# Mutating a minibinder against Cas4

The target was the CRISPR-associated exonuclease Cas4 from Thermoprotei.

Target sequence: MKEQLDRLEELRNERIIYVTDLVSCSHKLKLRRLYPELSLRFEPGAVIGNLIHAGLEEILSEEGYQVEYPVERGFEVNGVEYILKGRVDAFHPEKKLVVEIKSSRDTQNKPHEHHVYQLQVYLNLLEVDKGILIYITPDGFLEYSVEREKINIKALIKTLVNDEIHPRWSWECRYCLFRRICSYAYVEK

Starting binder sequence: EDLLAIILEKLLKKNNKGILAGLYKYFFPDSDDEDDDEIAEKAKEYLEDKADKYKSESKRYKR

The two are predicted to dock like this:
């Protein structure tokens, strides 16, 4: 409850951007700001998934990882100072290793491109060469090693705040909460 | 690094019934009318099976 209220307040601040915004459709962020009430959802599956996340993160904490590790950095774009915020599932400061944990329905078609891209943003923000992407599914568990590729984060912020990339991924509109009211909605034929 | 093997080993050793049952119910929501001890035991068997398959298959994967 308190975290949802804090996120709503920050959502109204157009100078606060999250890493998840950077790896998604630019217009989705605008629609979320216009209709914040549509983003307020409680889903039982999401609650159970968070409990599993916490259990796995407890184990990682015992292995020396800092869990739910916050990252924050300022960027000047178009003469405006933006704050990019993110939260890494686990970060090991001595091993220089970033870990992201995802729940999925199956082991097929992994890794997902937007998950890898999110991890790349974290690797660039933390200046760390290696990340691990873990999938937890009923069919099995998968681990992927990801090496940092240089990303121009300032350019990503620019395309986001200028609303220049909608969608970012060809499949995005199919799963977008706002597709029915979005003037840019795209369905691949 | 084989971080996932470490996680699975410790998850099984901790044998936390709440976490195990939660994991199983998340993946298999049709677990009706079973008590939490039965669900936790099924989750333990599930994790042991997947850990064995992961260790066996890890020699074949390069990522």

Every structure and effect described here came from computational prediction, not from measurement.

## Round 1: I19L, G22A and A51L

In the starting binder, I19 (helix 2) and A51 (helix 3) made no steady target contact, while G22 (helix 2) grazed target I48 and I52. Together, the mutations were predicted to be helpful, and this design became the incumbent.

L19 now packed against target G55, whereas A22 and L51 gained no contacts. The new packing may have helped, as may alanine's greater preference for helices, but no mutation was tested alone.

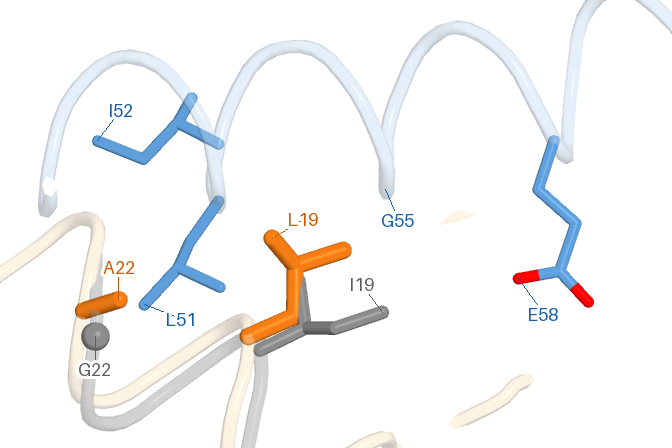
Binder I19L and G22A near target L51, I52 and G55, with old side chains gray, new ones orange and target residues blue. Here and below, any dashes link polar atoms that lie close in one sampled model; the text goes by what most predictions agree on, which may be fewer bonds.

## Round 2: L19R and Y46R

Binder L19 rested on target G55, and Y46 in helix 3 hydrogen-bonded to the target backbone at T137, P138 and G140. The two arginines were expected to reduce affinity and were dropped.

No reliable pose emerged. Charge may have suited the nonpolar patch poorly, or the tyrosine's bonds may have been missed.

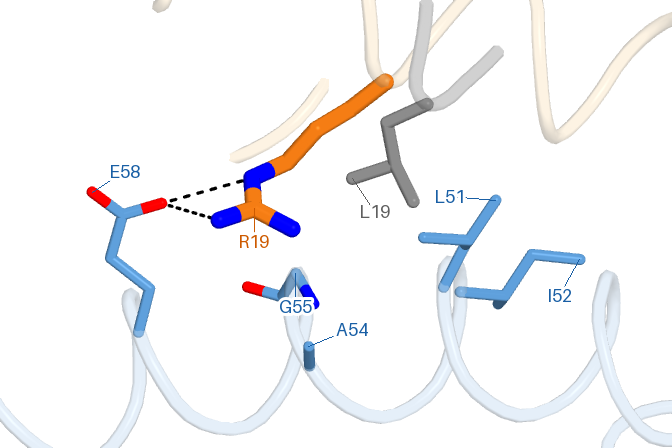
Binder L19R near target L51, I52, G55 and E58.

## Round 3: I7R

I7, in binder helix 1, packed against target L60. Arginine here was predicted to be harmful, so the incumbent stood.

The binder could not be placed with confidence. Burying a charge against leucine was the likely cost.

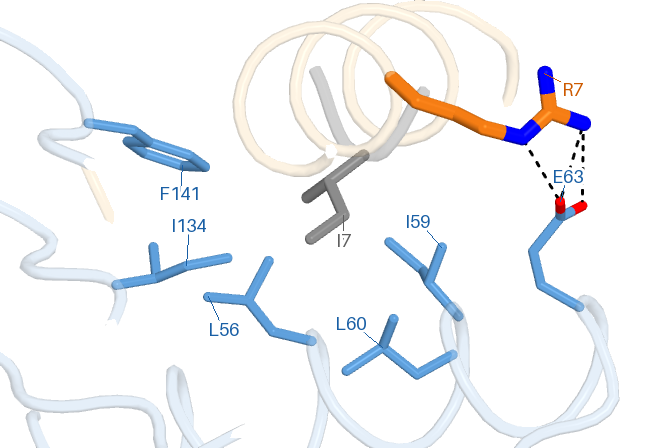
Binder I7R beside target L56, I59 and L60.

## Round 4: L3F, L23Q and L47V

Binder L3 (helix 1) sat in a pocket of target L60, Y65, V99, I132 and I134. L23 (helix 2) lay on target I52, and L47 (helix 3) brushed target F141. The set was expected to reduce affinity sharply and was discarded.

Its pose was uncertain. Extra bulk in the pocket and a polar group against target I52 were both plausible causes.

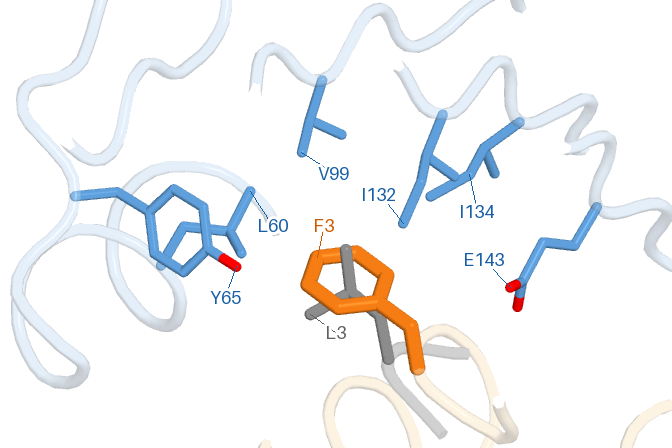
Binder L3F among target L60, Y65, V99, I132 and I134.

## Round 5: I7L, F27T and K50V

Binder I7 touched target L60, F27 (helix 2) covered target I136 to P138, and K50 (helix 3) hydrogen-bonded to the backbone of target D139. Predicted to be harmful, these mutations were not kept.

No dependable structure resulted. Losing the aromatic ring may have mattered, though the other changes could not be excluded.

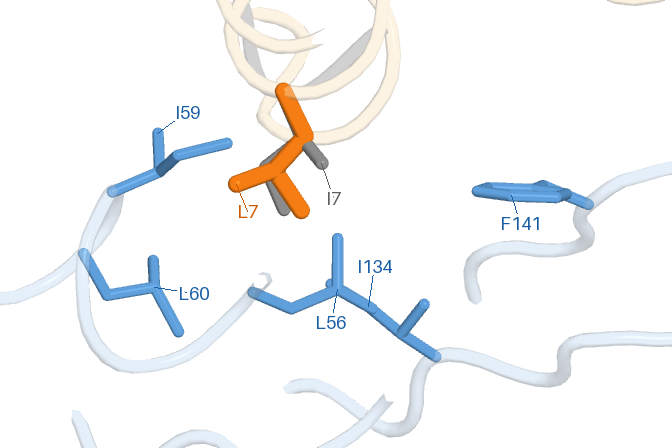
Binder I7L near target L56, I59 and L60.

## Round 6: Y26F

Y26, in binder helix 2, packed against target I48, I52, S103 and R105. Removing its hydroxyl was predicted to be harmless but no improvement, and the incumbent remained.

F26 left target I48 and reached S104, I136 and T137, while its backbone hydrogen-bonded to target R105. The hydroxyl appeared dispensable.

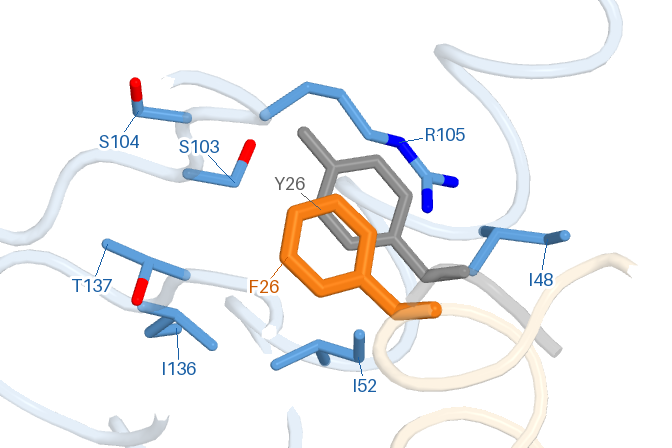
Binder Y26F with target I52, S103, R105 and I136.

## Round 7: D2P and Y26H

Binder D2, in the opening loop, lay near the like charge of target E143, and Y26 still touched target I48, I52, S103 and R105. The pair was expected to enhance affinity and was carried forward.

P2 only grazed target E143. H26 kept contact with target I52 and hydrogen-bonded to the backbone of target I136 and T137. Relief of repulsion, the new bonds, or both could explain the gain.

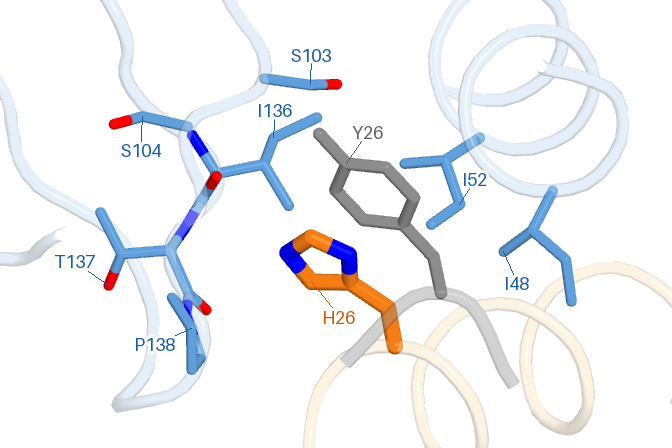
Binder Y26H with target I52, I136 and T137.

## Round 8: L3Y, I6H and K25I

Binder L3 occupied its pocket, I6 (helix 1) leaned on target E63, and K25 (helix 2) touched target I48. This combination was predicted to be very harmful and was rejected.

Y3 hydrogen-bonded to target Y65 but lost target V99, H6 hydrogen-bonded to target E63, and I25 stayed on target I48. The added bonds perhaps failed to repay the cost of a larger, more polar group in the pocket.

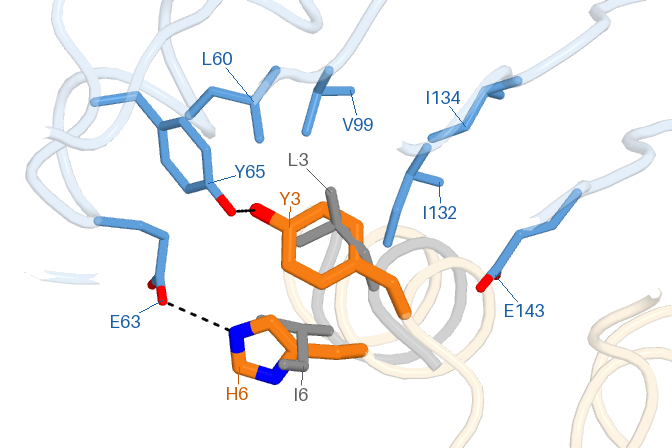
Binder L3Y and I6H near target E63, Y65 and V99.

## Round 9: L8I, A22I and L23N

Binder L8 (helix 1) packed against target F141, A22 skimmed target I48, L51 and I52, and L23 bridged target I52 and F141. A large reduction in affinity was expected, leaving the incumbent in place.

The binding mode was unresolved. As in round 4, a polar residue at position 23 accompanied a steep loss, although crowding by I22 was also possible.

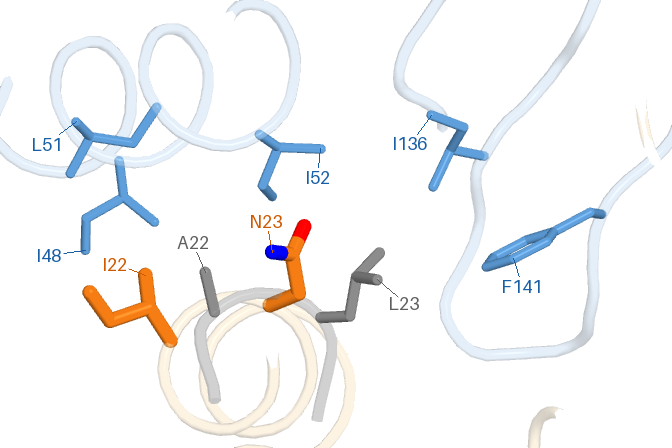
Binder L23N and A22I near target I48, I52 and F141.

## Round 10: Y61M

Y61, in the binder's C-terminal tail, paired backbone to backbone with target S145. Methionine was predicted to be harmful and was not adopted.

M61 made only slight contact with target Y144, and the pairing was gone. The ring may have helped position the tail's backbone.

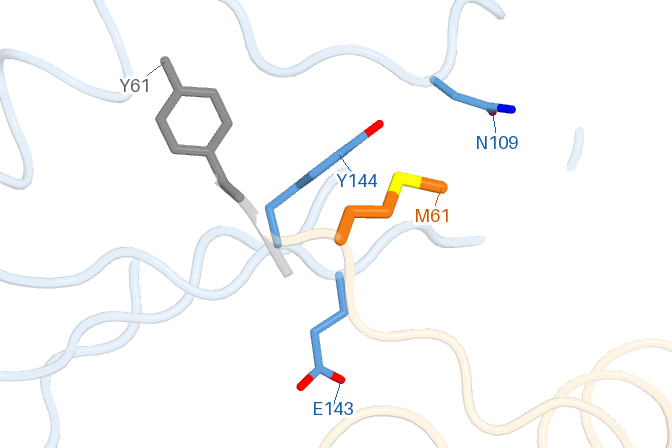
Binder Y61M near target N109, E143 and Y144, with the old binder laid onto the new pose.

## Round 11: K59R

K59, also in the binder's tail, lightly touched target S145. Arginine was expected to leave affinity about the same, so lysine stayed.

R59 formed backbone hydrogen bonds with target E143 and S145, and both packed against and hydrogen-bonded to target Y144. These richer contacts did not explain the flat result.

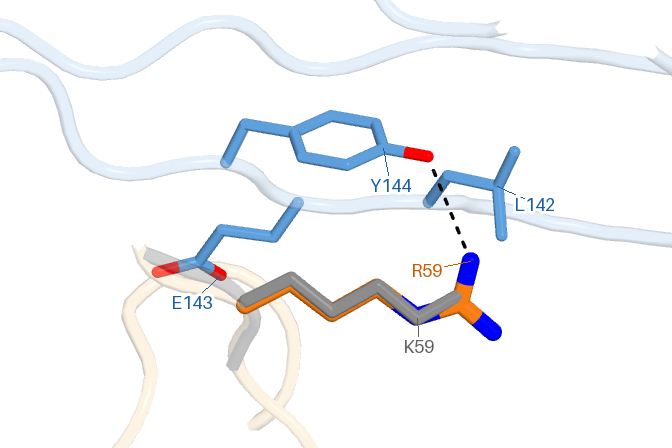
Binder K59R beside target L142, E143 and Y144.

## Round 12: L3F

Binder L3 contacted target L60, Y65, V99 and I132, with a backbone hydrogen bond to target E143. On its own, phenylalanine was expected to reduce affinity, and the incumbent held.

F3 kept those contacts and added target L97 and I134, but binder I6 came away from target E63. The larger ring may have nudged helix 1 out of place.

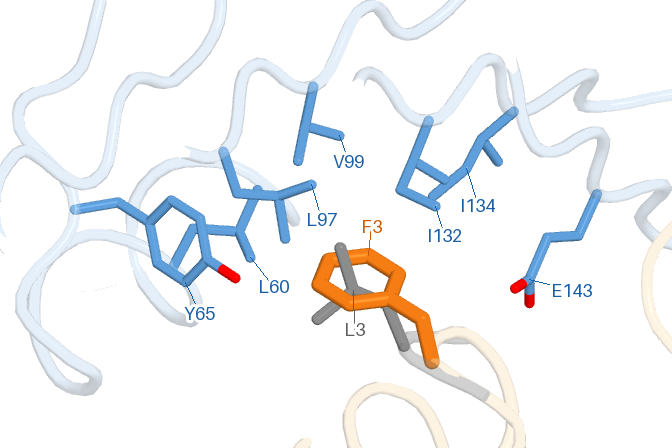
Binder L3F among target L60, Y65, L97, V99 and I134.

## Round 13: L3R, I6Y and L11H

Along binder helix 1, L3 filled the pocket, I6 met target E63, and L11 lay on target I59. The prediction was that these mutations were strongly harmful, and none was retained.

No trustworthy pose was found. Putting charged and polar groups on the helix's hydrophobic face probably spoiled its fit.

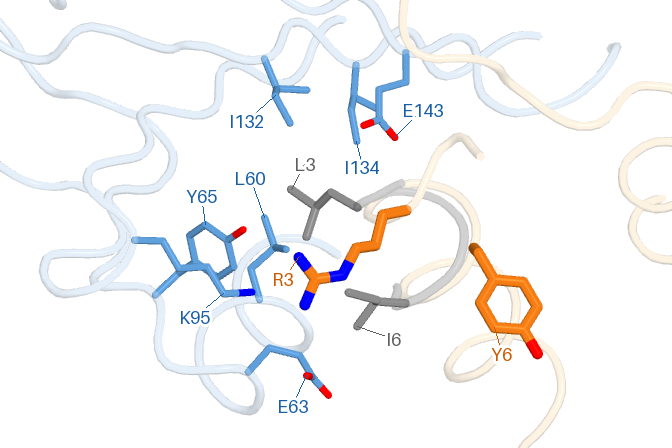
Binder L3R and I6Y near target L60, E63, Y65 and I132.

## Round 14: S58V

S58, in the binder's tail, made only glancing contact with target E143. Valine was predicted to be helpful and joined the incumbent.

V58 had no steady target contact, although binder Y46 gained packing against target D139. The contacts offered little explanation, but valine may have favored an extended tail.

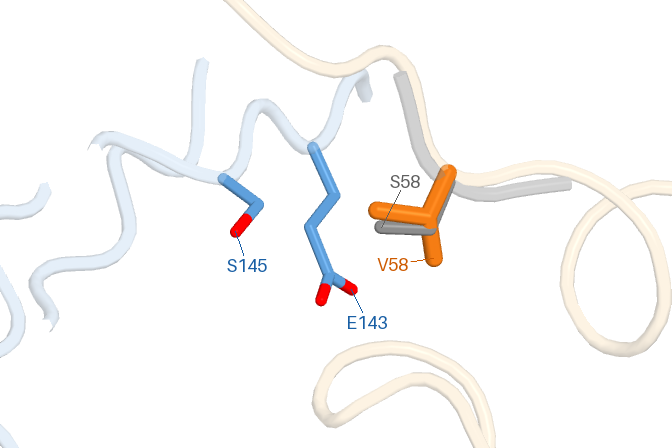
Binder S58V near target E143 and S145.

## Round 15: K10M, L19N and K50I

Binder K10 (helix 1) packed against target I59 and formed salt bridges with target E62 and E63. L19 covered target I52 and G55, while K50 grazed target D139. The three mutations were expected to reduce affinity greatly and were set aside.

The binder's placement was unclear. Removing the positive charge at position 10 and making position 19 polar were the likeliest causes.

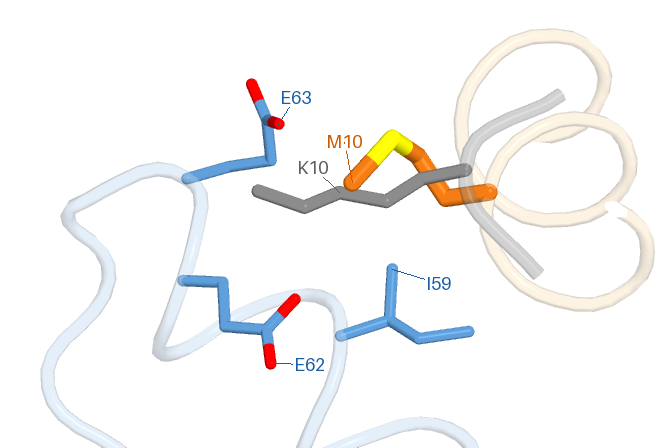
Binder K10M beside target I59, E62 and E63.

## Round 16: L8I, N15G and A21V

Binder L8 touched target F141, while N15 (a loop) and A21 (helix 2) had no lasting target contact. Expected to enhance affinity, this design became the incumbent.

I8 stayed on target F141, G15 and V21 gained no contacts, and binder L3 and L4 both reached target I134. Helix 1 may have settled better, though no single mutation could be credited. The result suggested that L8I was not the main problem in round 9.

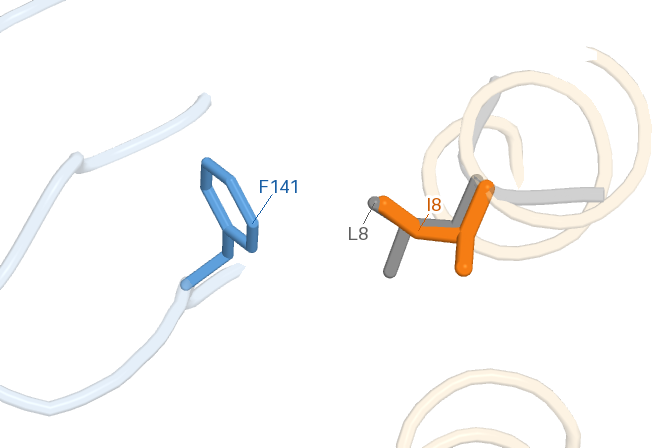
Binder L8I beside target F141.

## Round 17: I7L, K59R and R63N

Binder I7 packed against target I59 and L60, K59 by now paired with the backbone of target E143 and S145, and the terminal R63 had no steady partner. The set was predicted to be very harmful and was dropped.

L7 and R59 kept their partners, R59 added a hydrogen bond to target Y144, and N63 formed one with target E149. However, binder L4, I6 and K10 lost packing against target I134, E63 and E62, respectively. That hinted that I7L disturbed helix 1, but it was never tested alone.

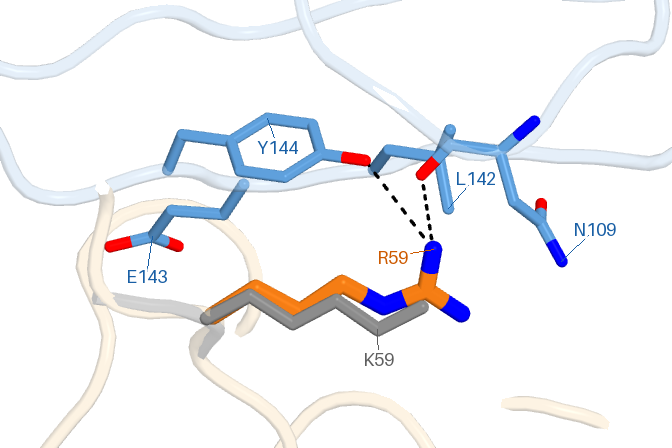
Binder K59R near target N109, E143 and Y144.

## The final design

The round 16 design was the best overall, with far better predicted binding than the start. It carried D2P, L8I, N15G, I19L, A21V, G22A, Y26H, A51L and S58V.

Final binder sequence: EPLLAIIIEKLLKKGNKGLLVALYKHFFPDSDDEDDDEIAEKAKEYLEDKLDKYKSEVKRYKR

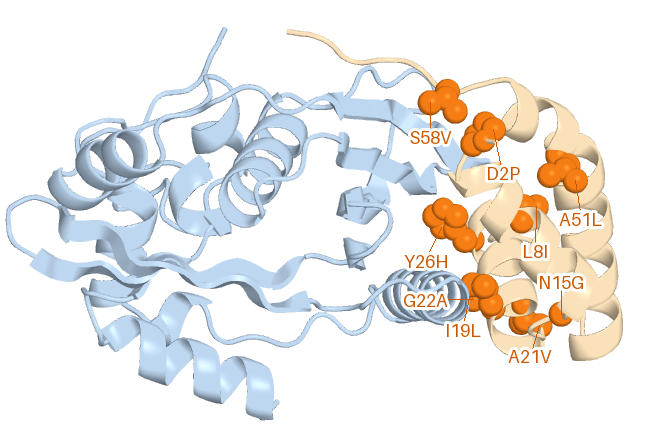
The whole final complex, with the target pale blue, the binder pale orange and side chains that differ from the start as orange spheres.

## What this target wants from a binder

The predictions favored a closely fitted aliphatic face on helix 1. Binder L3 filled the pocket around target L60, Y65 and V99, L4 and I8 covered target F141, and I7 and L11 lay on target I59. Beside that face, binder K10 supplied a positive charge for target E62 and E63.

On helix 2, the favored designs kept leucines at 19 and 23 against target I52, a hydrogen-bonding histidine at 26, and an aromatic F27 on target P138 to F141. Binder Y46 and Y54 hydrogen-bonded to the target backbone nearby. In the tail, valine was preferred at 58 and tyrosine at 61, and binder K59 and Y61 paired with the target strand spanning E143 to S145.

The predictions argued against a bulky ring at binder position 3, arginine at 7 and methionine at 61. Less directly, combined mutations counted against leucine at 7, polar residues at 19 or 23, loss of K10, and an acidic residue near target E143. Extra contacts alone did not ensure better predicted affinity.